Engineer: The target is the PTS mannose transporter subunit IIAB from Leptotrichiaceae. The structures here are modelled, and whether a change helps, hurts or leaves binding alone was also judged by computation, not measured.
Target sequence: MKTENNINLGKVIKLNLIKSHTEAADKKDIITQLTDLLYREKCISEKESFINDVFLREEEGSTGLSQGIAIPHGKSKSVKKTSIAIATLKNQIFWEEPDEHVEVVILFAVQDKDVETTHILLLQQVAIMLADEEFIDSIKKSKTKNEIYSLFVNRKNFKED
Starting binder sequence: MDFEKFLREFVASLQDKKKIYKSKVNNTDSKIEHALFFQDFQEDLLIIWLKYALKIPKNDKLKQKLLEIIYEEERS

Structure prediction before any mutation:
């Protein structure tokens, strides 16, 4: 059963949680960079523990998608406030065998003991946006974190062709 | 698109997650932990769905049907 739940992305995505056109050597590097943002914004209480939880989840199944997108998540005791950190990369980086490469990373920081369905509804909303290939293209063309923020928070309803 | 290969891989991915979910549930009697494991399972299924939906060509009827299902679940 799906409940009515309005997830305001403006409550989970902030300008200071976005990096645009950044460089990363690999998957761990970009997850670390985004974790640093979450820590600076007090969304998480402990960086190393959170990074470990993200990788534990990735071991259960890569979150790399086609079209250069990854949606890693850390469900962790260290998360104080459910948040989303976003990066676009100057260059694609290797994500997972055999040939997943990504240039957009959307990292979910999720509270560990949340038995409510709020977090799944947030993932559903982002997933619906990512199913729109024009939305993906817009993210990739974005040059500033303000542009990325507006795409996620101020997105108008988009109809299929 | 090789529709049979697509479906076999999609179903195999779902079955792998179901196996993990059942294993975690079988290792504890805690109802709270069962609810958390089910939430994780739901998330895994959604990610698998999105992965395979993005592999379908833009103008294929299957892609539109998969997206409609996601929209219906969000609304209900």
């Amino acid at each position: 059963m799906k409940t009515e739940n309005n997830i305001n992305l403006g409550k989970v995505i902030k300008l200071n949680l976005i990096k645009s056109h950044t460089e990363a050597a690999d998957k761990k590097d970009i997850i670390t960079q985004l974790t640093d943002l979450l820590y600076r914004e007090k969304c998480i209480s402990e960086k190393e523990s959170f990074i470990n939880d993200v990788f534990l989840r990735e071991e259960e199944g890569s979150t790399g998608l086609s079209q250069g997108i990854a949606i890693p998540h850390g469900k962790s005791k260290s998360v104080k406030k459910t948040s989303i950190a976003i990066a676009t990369l100057k260059n694609q980086i290797f994500w997972e065998e055999p040939d997943e490469h990504v240039e957009v990373v959307i990292l979910f920081a999720v509270q560990d003991k949340d038995v409510e369905t709020t977090h799944i509804l947030l993932l559903q909303q982002v997933a619906i946006m990512l199913a729109d290939e024009e939305f993906i293209d817009s993210i990739k063309k974005s040059k500033t974190k303000n542009e990325i923020y507006s795409l996620f928070v101020n997105r108008k309803n988009f109809k299929e062709d | 698109m090789d529709f049979e290969k697509f479906l076999r891989e999609f179903v195999a991915s779902l079955q792998d997650k179901k196996k993990i979910y059942k294993s975690k549930v079988n290792n504890t009697d805690s109802k709270i932990e069962h609810a958390l494991f089910f939430q994780d399972f739901q998330e895994d299924l959604l990610i698998i769905w999105l992965k395979y939906a993005l592999k379908i060509p833009k103008n294929d009827k299957l892609k539109q049907k998969l997206l409609e299902i996601i929209y219906e679940e969000e609304r209900s």

Engineer: The first design makes two changes on binder helix 2, L54V and K55M. Leu54 packs against the target's Leu65, while Lys55 only grazes Ser66. What's the verdict on the pair?

Analyst: Unfavourable, with weaker predicted binding, so the starting design remains the incumbent. The model doesn't place either new side chain with confidence, so there are no new contacts to read. Valine is smaller than leucine and may fill the space by Leu65 less well, but the two changes can't be separated.

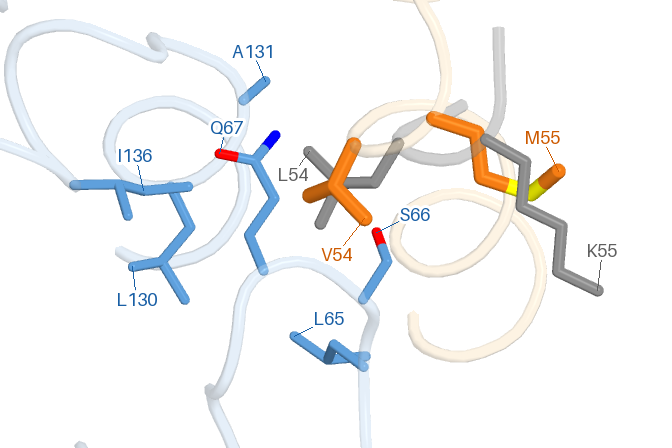
L54V and K55M beside target residues Leu65, Ser66, Gln67, Leu130, Ala131 and Ile136; the old side chains are gray, the new ones orange and the target's residues blue. Dashes in these pictures mark polar contacts in a single prediction; the text goes by what most predictions agree on, which may be fewer bonds.

Engineer: Next, E72Q with E73Q, on binder helix 3. Neither glutamate has a steady contact with the target. True or false: this design would outperform the incumbent in binding the target?

Analyst: False, the two are predicted to tie, and the incumbent stays. The glutamines find no steady contact either. Elsewhere, the binder's Gln39 loses its hydrogen bond to the target's Lys75. Removing two charges that had no partner on the target probably costs little.

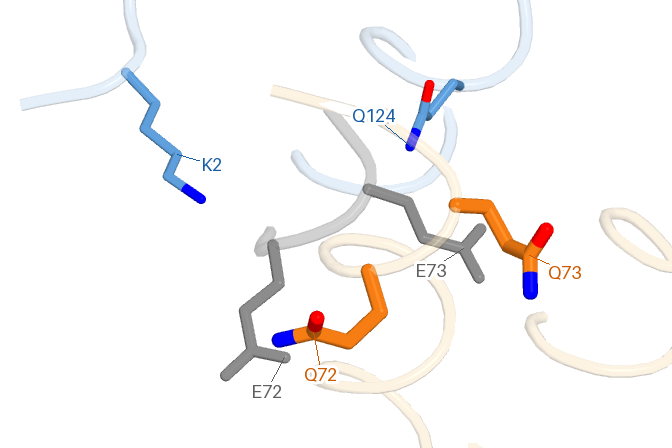
E72Q and E73Q, with target residues Lys2 and Gln124.

Engineer: Now I32E on helix 2 with E74M on helix 3. Ile32 just brushes the target's Val115, and Glu74 packs on Ile128. Does this weaken binding?

Analyst: No, it is predicted to strengthen it, and by a wide margin. This design becomes the incumbent, with Glu32 and Met74 carried forward. Oddly, neither new residue has a steady contact with the target. The gains are elsewhere: the binder's Trp49 now packs on Ala127 and Ile128, and Leu46 on Ile120. Against that, Leu36 loses Lys113, Glu43 loses Ile120 and Leu46 loses Ala127. The large aromatic face of Trp49 may account for some of the gain, but contacts at the changed positions don't explain it.

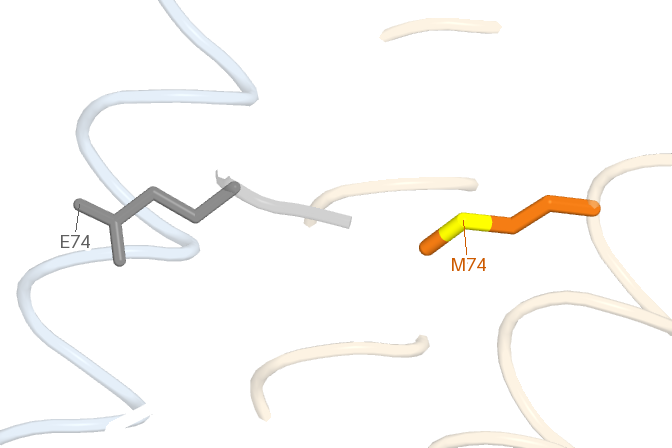
E74M, with the old binder laid onto the new pose; no target residue is close enough to be drawn.

Engineer: Hey, L54H with K58H: good idea or bad idea for binding? In the incumbent, Leu54 packs on the target's Leu65, Ala131 and Ile136. Lys58, in the loop after helix 2, comes only loosely near Glu133.

Analyst: Neither, really. Predicted binding holds steady and the incumbent stays. His54 still packs on Leu65, and also on Ser66 and Gln67. Its side chain hydrogen-bonds to the backbone of Gln67 and Leu130, and its own backbone bonds to Gln67. His58 packs on Glu133 and makes a backbone hydrogen bond to it. Two salt bridges disappear, binder Lys24 to target Glu60 and binder Asp44 to target Arg57, and the binder's Asp60 now sits near the like-charged Glu133. The new polar contacts may offset what is lost.

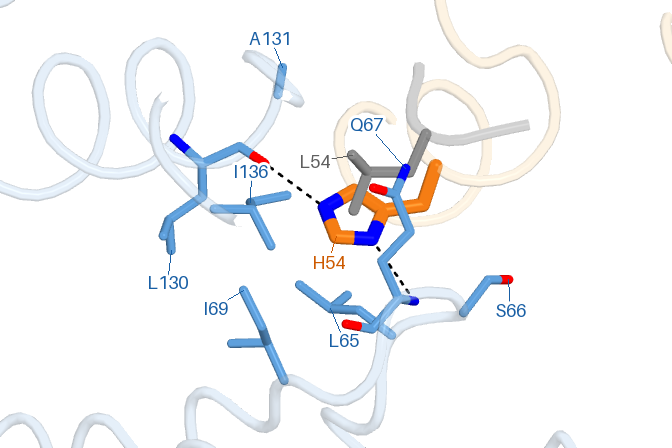
L54H near target residues Leu65, Ser66, Gln67, Ile69, Leu130, Ala131 and Ile136.

Engineer: D44E and K58R come next. Asp44, on helix 2, forms a salt bridge with the target's Arg57 but also sits near the like-charged Glu60. Lys58 is still only loosely near Glu133. If we swap these in, does the binder hold onto the target any differently?

Analyst: Not really; the prediction is the same as before, and the incumbent stays. Glu44 loses the salt bridge with Arg57 yet remains near Glu60, while Arg58 gains a backbone hydrogen bond to Glu133. The binder's Lys17 and Lys24 also let go of Glu60, and Glu43 loses its salt bridge with Lys75. With so many polar contacts gone, the contacts alone don't explain the tie.

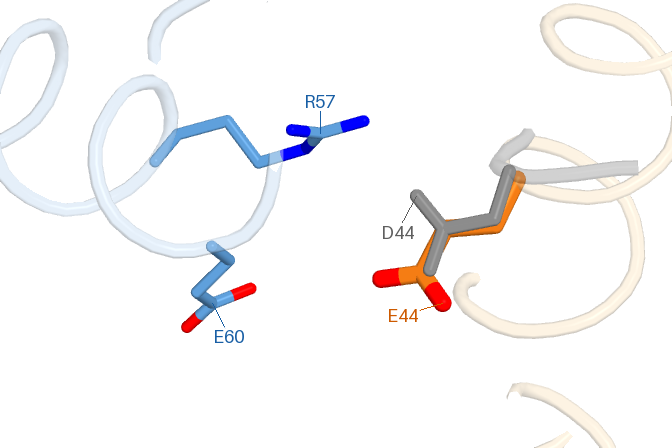
D44E beside target residues Arg57 and Glu60.

Engineer: Then K31E on helix 2 and N59D in the loop. Neither old residue has a steady contact with the target. Does this design weaken or strengthen the association of the binder with the target?

Analyst: It is predicted to do neither, so the incumbent stays. Glu31 and Asp59 don't reach the target either. Leu54 picks up packing on Gln67, and the salt bridge from the binder's Lys24 to Glu60 is lost. Charge seems to matter little where it has no partner.

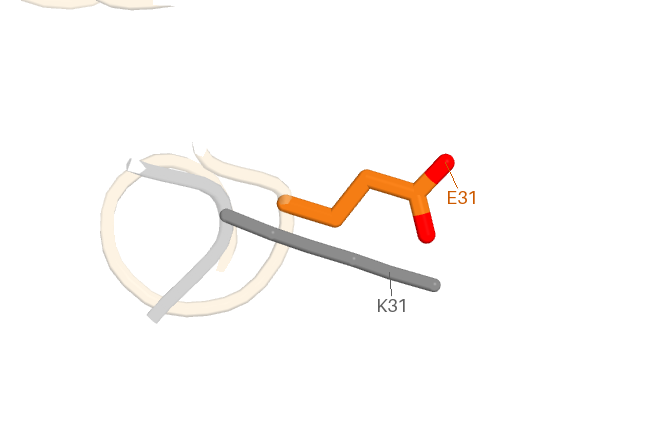
K31E; no target residue is close enough to be drawn.

Engineer: What's the verdict on K24Q with L50I? Lys24, on helix 1, has that salt bridge with the target's Glu60. Leu50, on helix 2, packs on Leu65, Ala127, Leu130 and Ala131.

Analyst: Unfavourable: binding is predicted to be weaker, and the incumbent stays. Gln24 has no steady contact, and Ile50 keeps Leu65 and Ala127 but loses Leu130 and Ala131. The binder's Lys17 also loses its hydrogen bond to the backbone of Glu60. Three earlier designs lost the Lys24 salt bridge and still tied, so isoleucine's different shape is the likelier culprit, though this design doesn't isolate it.

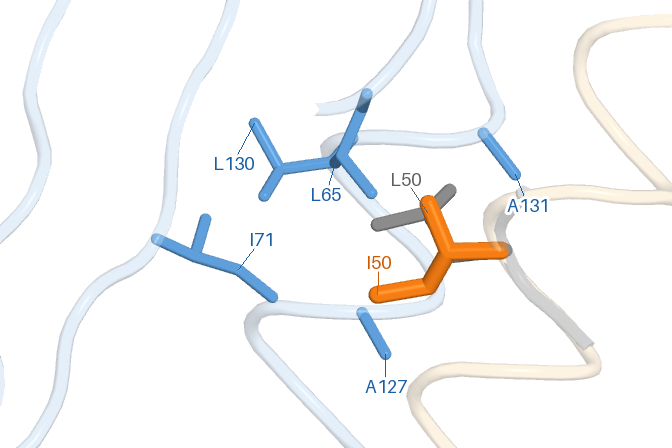
L50I among target residues Leu65, Ile71, Ala127, Leu130 and Ala131.

Engineer: K17Q and D60N. Lys17, on helix 1, hydrogen-bonds to the backbone of the target's Glu60; the binder's own Asp60, on helix 3, touches nothing steadily. True or false: this one would outperform the incumbent?

Analyst: False, a tie is predicted, and the incumbent stays. Neither Gln17 nor Asn60 has a steady contact with the target. The hydrogen bond from Lys17 is gone without a visible penalty, so it probably contributes little.

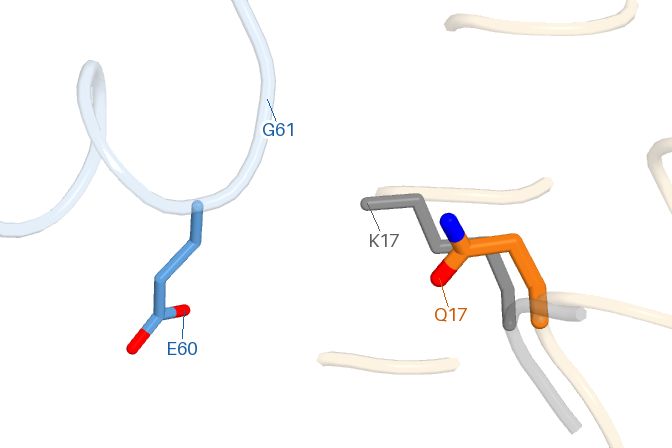
K17Q beside target residues Glu60 and Gly61.

Engineer: Back to helix 2 for L46Q and K51M. Leu46 packs on the target's Ile120, Leu123 and Gln124. Lys51 packs on Leu65 and hydrogen-bonds to the backbone of Ser62. Does this weaken binding?

Analyst: Yes, the prediction is weaker binding, and the incumbent stays. Gln46 packs on Gln124 and Ala127 but no longer on Ile120 or Leu123. Met51 keeps Leu65 and loses the hydrogen bond. Nearby, Ile47 gains packing on Ile71, while Leu54 loses Ala131, and Lys17 and Lys24 lose Glu60. A polar glutamine probably suits the greasy Ile120 and Leu123 poorly, but K51M may share the blame.

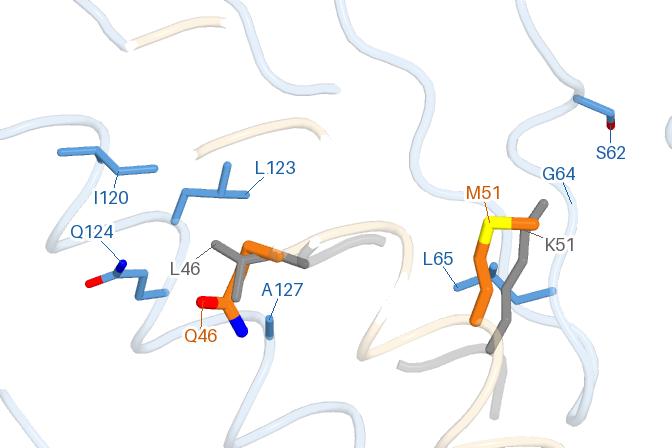
L46Q and K51M among target residues Ser62, Gly64, Leu65, Ile120, Leu123, Gln124 and Ala127.

Engineer: Hey, S23E with D60E: good idea or bad idea for binding? Ser23, on helix 1, and the binder's Asp60 both lack steady contacts.

Analyst: Neither; predicted binding doesn't move, and the incumbent stays. Glu23 makes no steady contact. Glu60 now sits near the target's Glu133, a like charge, but any repulsion appears too mild to change the ranking.

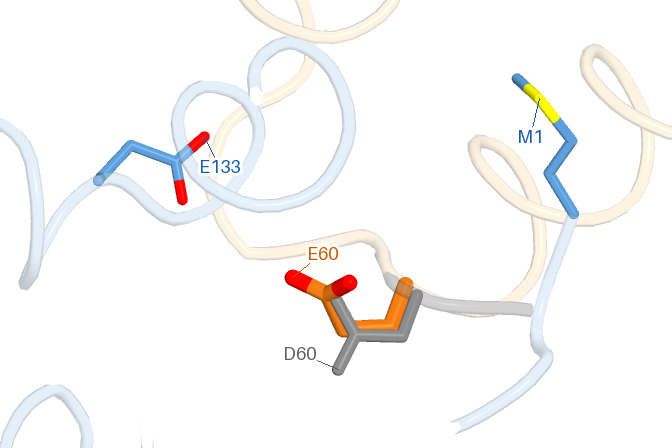
D60E near target residues Met1 and Glu133.

Engineer: Two changes on helix 3: K63Y and Y71F. Lys63 forms a salt bridge with the target's Glu133 and hydrogen-bonds to the backbone of Ala131. Tyr71 packs on Lys2 and Gln124, with a hydrogen bond to Gln124. Does the binder hold on any differently?

Analyst: Yes, it is predicted to lose much of its hold, and the incumbent stays. Tyr63 packs on Ala131 only, and Phe71 barely meets Gln124. Lys58 gains a salt bridge with Asp132 and Asp40 packs on Arg57, but Leu54 loses Ile136 and Pro57 loses Glu133. Tyrosine has no positive charge to pair with Glu133, which may be part of the cost; the design can't say how much belongs to Y71F.

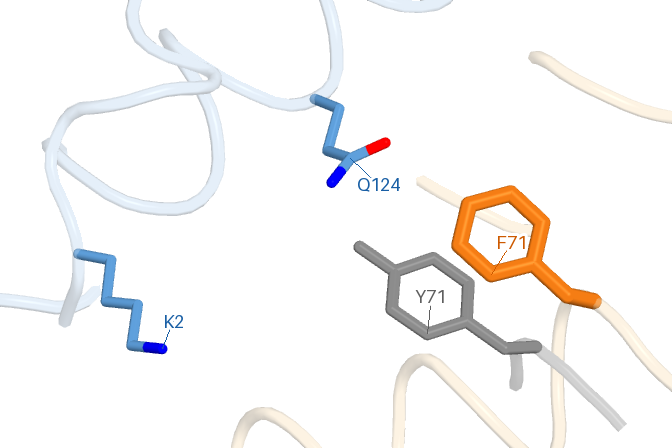
Y71F beside target residues Lys2 and Gln124.

Engineer: A35F on helix 2 and Y71L on helix 3. Ala35 has no steady contact, and Tyr71 has the contacts just described. Does this weaken or strengthen the association?

Analyst: It is predicted to strengthen it, plainly. This design becomes the incumbent, keeping Phe35 and Leu71. Phe35 now packs on the target's Val115, while Leu71 only skims Gln124. Glu43 gains packing on Ile120, as Leu46 loses it and Leu54 loses Ile136. The likeliest reason is that a large aromatic side chain covers Val115 where alanine was too small, although the two changes came together.

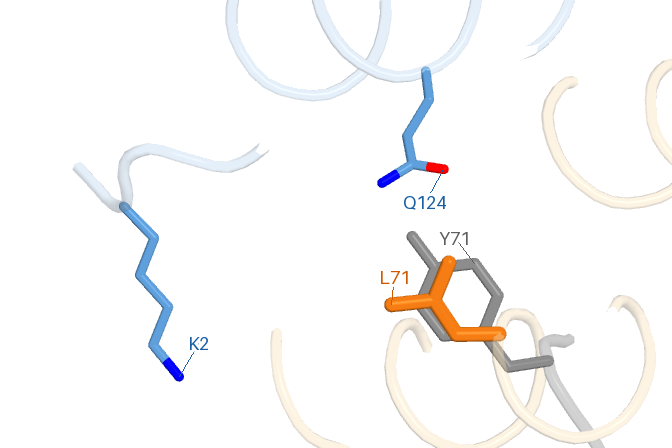
Y71L beside target residues Lys2 and Gln124.

Engineer: What's the verdict on L50I with L54V? Leu50 packs on Leu65, Ala127, Leu130 and Ala131, and Leu54 on Leu65 and Ala131.

Analyst: Unfavourable, with weaker binding predicted; the incumbent stays. Ile50 keeps all four of its contacts this time. Val54 has only loose ones, with Leu65, Ser66, Gln67 and Leu130. The shorter valine probably fills its site less well, though L50I isn't cleared.

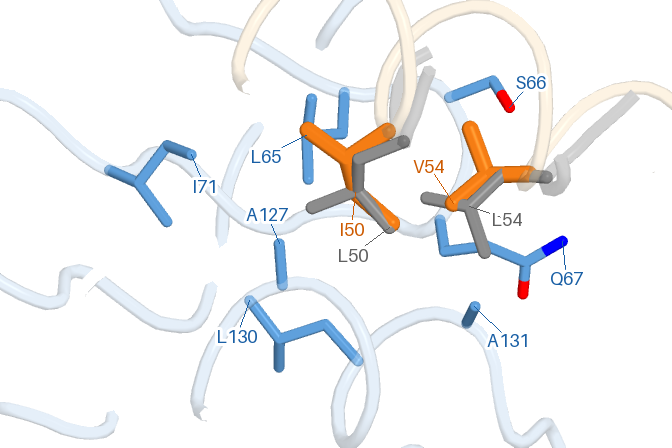
L50I and L54V among target residues Leu65, Ser66, Gln67, Ile71, Ala127, Leu130 and Ala131.

Engineer: D60E again, now with E68D, both on helix 3 and both starting without steady contacts. True or false: it would outperform the incumbent?

Analyst: False, the two are predicted to tie, and the incumbent stays. Glu60 again comes near the like-charged Glu133, and Asp68 touches nothing steadily. Both changes keep the charge and gain no partner, which fits a neutral result.

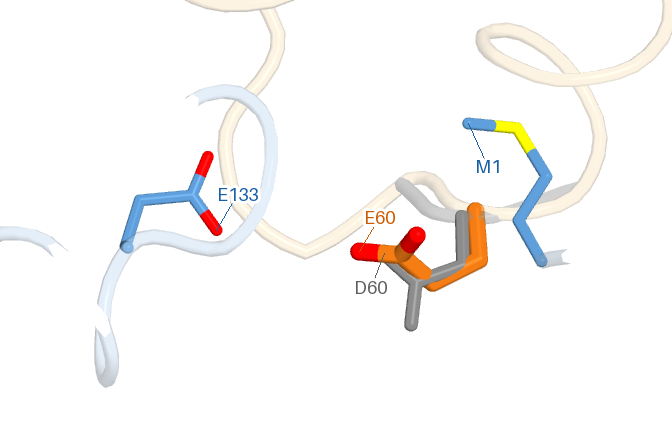
D60E near target residues Met1 and Glu133.

Engineer: E43A and L54K, on helix 2. Glu43 has a salt bridge with Lys75, a hydrogen bond to His119, and packing on His119, Ile120 and Leu123. Leu54 packs on Leu65 and Ala131. Does this weaken binding?

Analyst: Yes, severely, according to the prediction, and the incumbent stays. Ala43 retains only a faint touch on Leu123. Lys54 packs on Ser66 and hydrogen-bonds to Gln67 and to the backbone of Leu130, but leaves Leu65 and Ala131. Lys58 gains a salt bridge with Glu134, while Lys63 and Pro57 lose Glu133. Alanine has no charge to offer Lys75, a probable part of the loss, with L54K a second suspect.

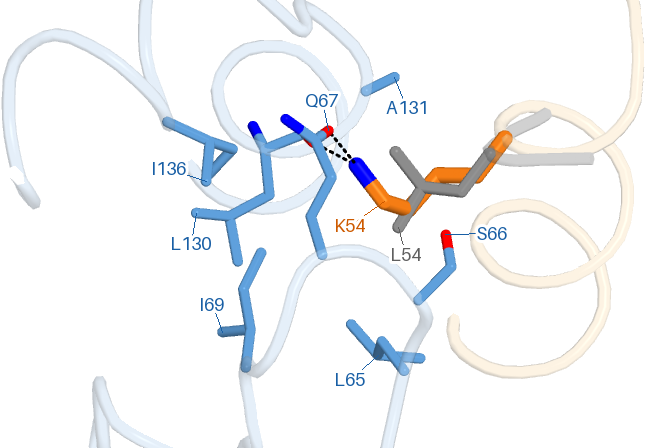
L54K among target residues Leu65, Ser66, Gln67, Ile69, Leu130, Ala131 and Ile136.

Engineer: Hey, L54K once more, this time with P57Y in the loop: good idea or bad idea? Leu54 is as before, and Pro57 packs on Glu133.

Analyst: Bad idea; predicted binding drops sharply, and the incumbent stays. Lys54 packs on Ser66 and Ala131, and hydrogen-bonds through its side chain to Gln67 and the backbone of Leu130, and through its own backbone to Ser66. It still loses Leu65. Tyr57 keeps the packing on Glu133, while Ile120 is now packed by Leu46 instead of Glu43. A charged lysine probably fits poorly where a greasy leucine met Leu65, though P57Y could contribute.

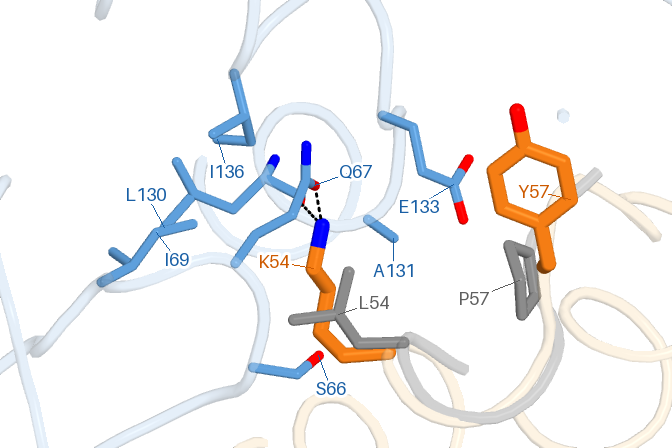
L54K and P57Y among target residues Ser66, Gln67, Ile69, Leu130, Ala131, Glu133 and Ile136.

Engineer: That was the last design. Which one stands?

Analyst: The one with I32E, E74M, A35F and Y71L together, predicted to bind far better than the starting design.
Final binder sequence: MDFEKFLREFVASLQDKKKIYKSKVNNTDSKEEHFLFFQDFQEDLLIIWLKYALKIPKNDKLKQKLLEIILEEMRS

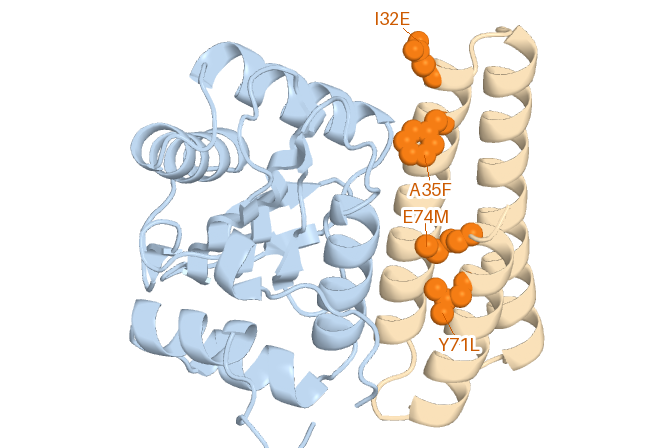
The whole final complex, with the target in pale blue, the binder in pale orange, and the side chains that differ from the start as orange spheres.

Engineer: So what does this target want from a binder?

Analyst: The predictions favor a helix 2 with a mostly greasy face. Leucine looks best at 46, 50 and 54, against the target's Leu123, Leu65, Ala127, Leu130 and Ala131. Isoleucine at 50 and valine at 54 each appear only in designs that rank worse, and lysine at 54 only in ones that rank far worse. Histidine at 54 tied, in a design that also changed Lys58, so that site may accept some polarity. Aromatics seem to suit position 35, over Val115, and Trp49, which packs on Ala127, Ile128 and Ala131 but was never varied.

A few charges look worth keeping: Glu43 for Lys75 and His119, and Lys63 for Glu133. Both were tested only alongside other changes, so that advice is tentative. Not every polar contact counts: designs that lost those of Lys17, Lys24 or Asp44 could still tie. Positions without steady contacts, such as 23, 31, 59, 60, 68, 72 and 73, tolerated the changes tried. The ones to avoid are trimming or charging the leucines that meet Leu65, and stripping the charge from 43 or 63. Whether any of these designs really binds remains unknown.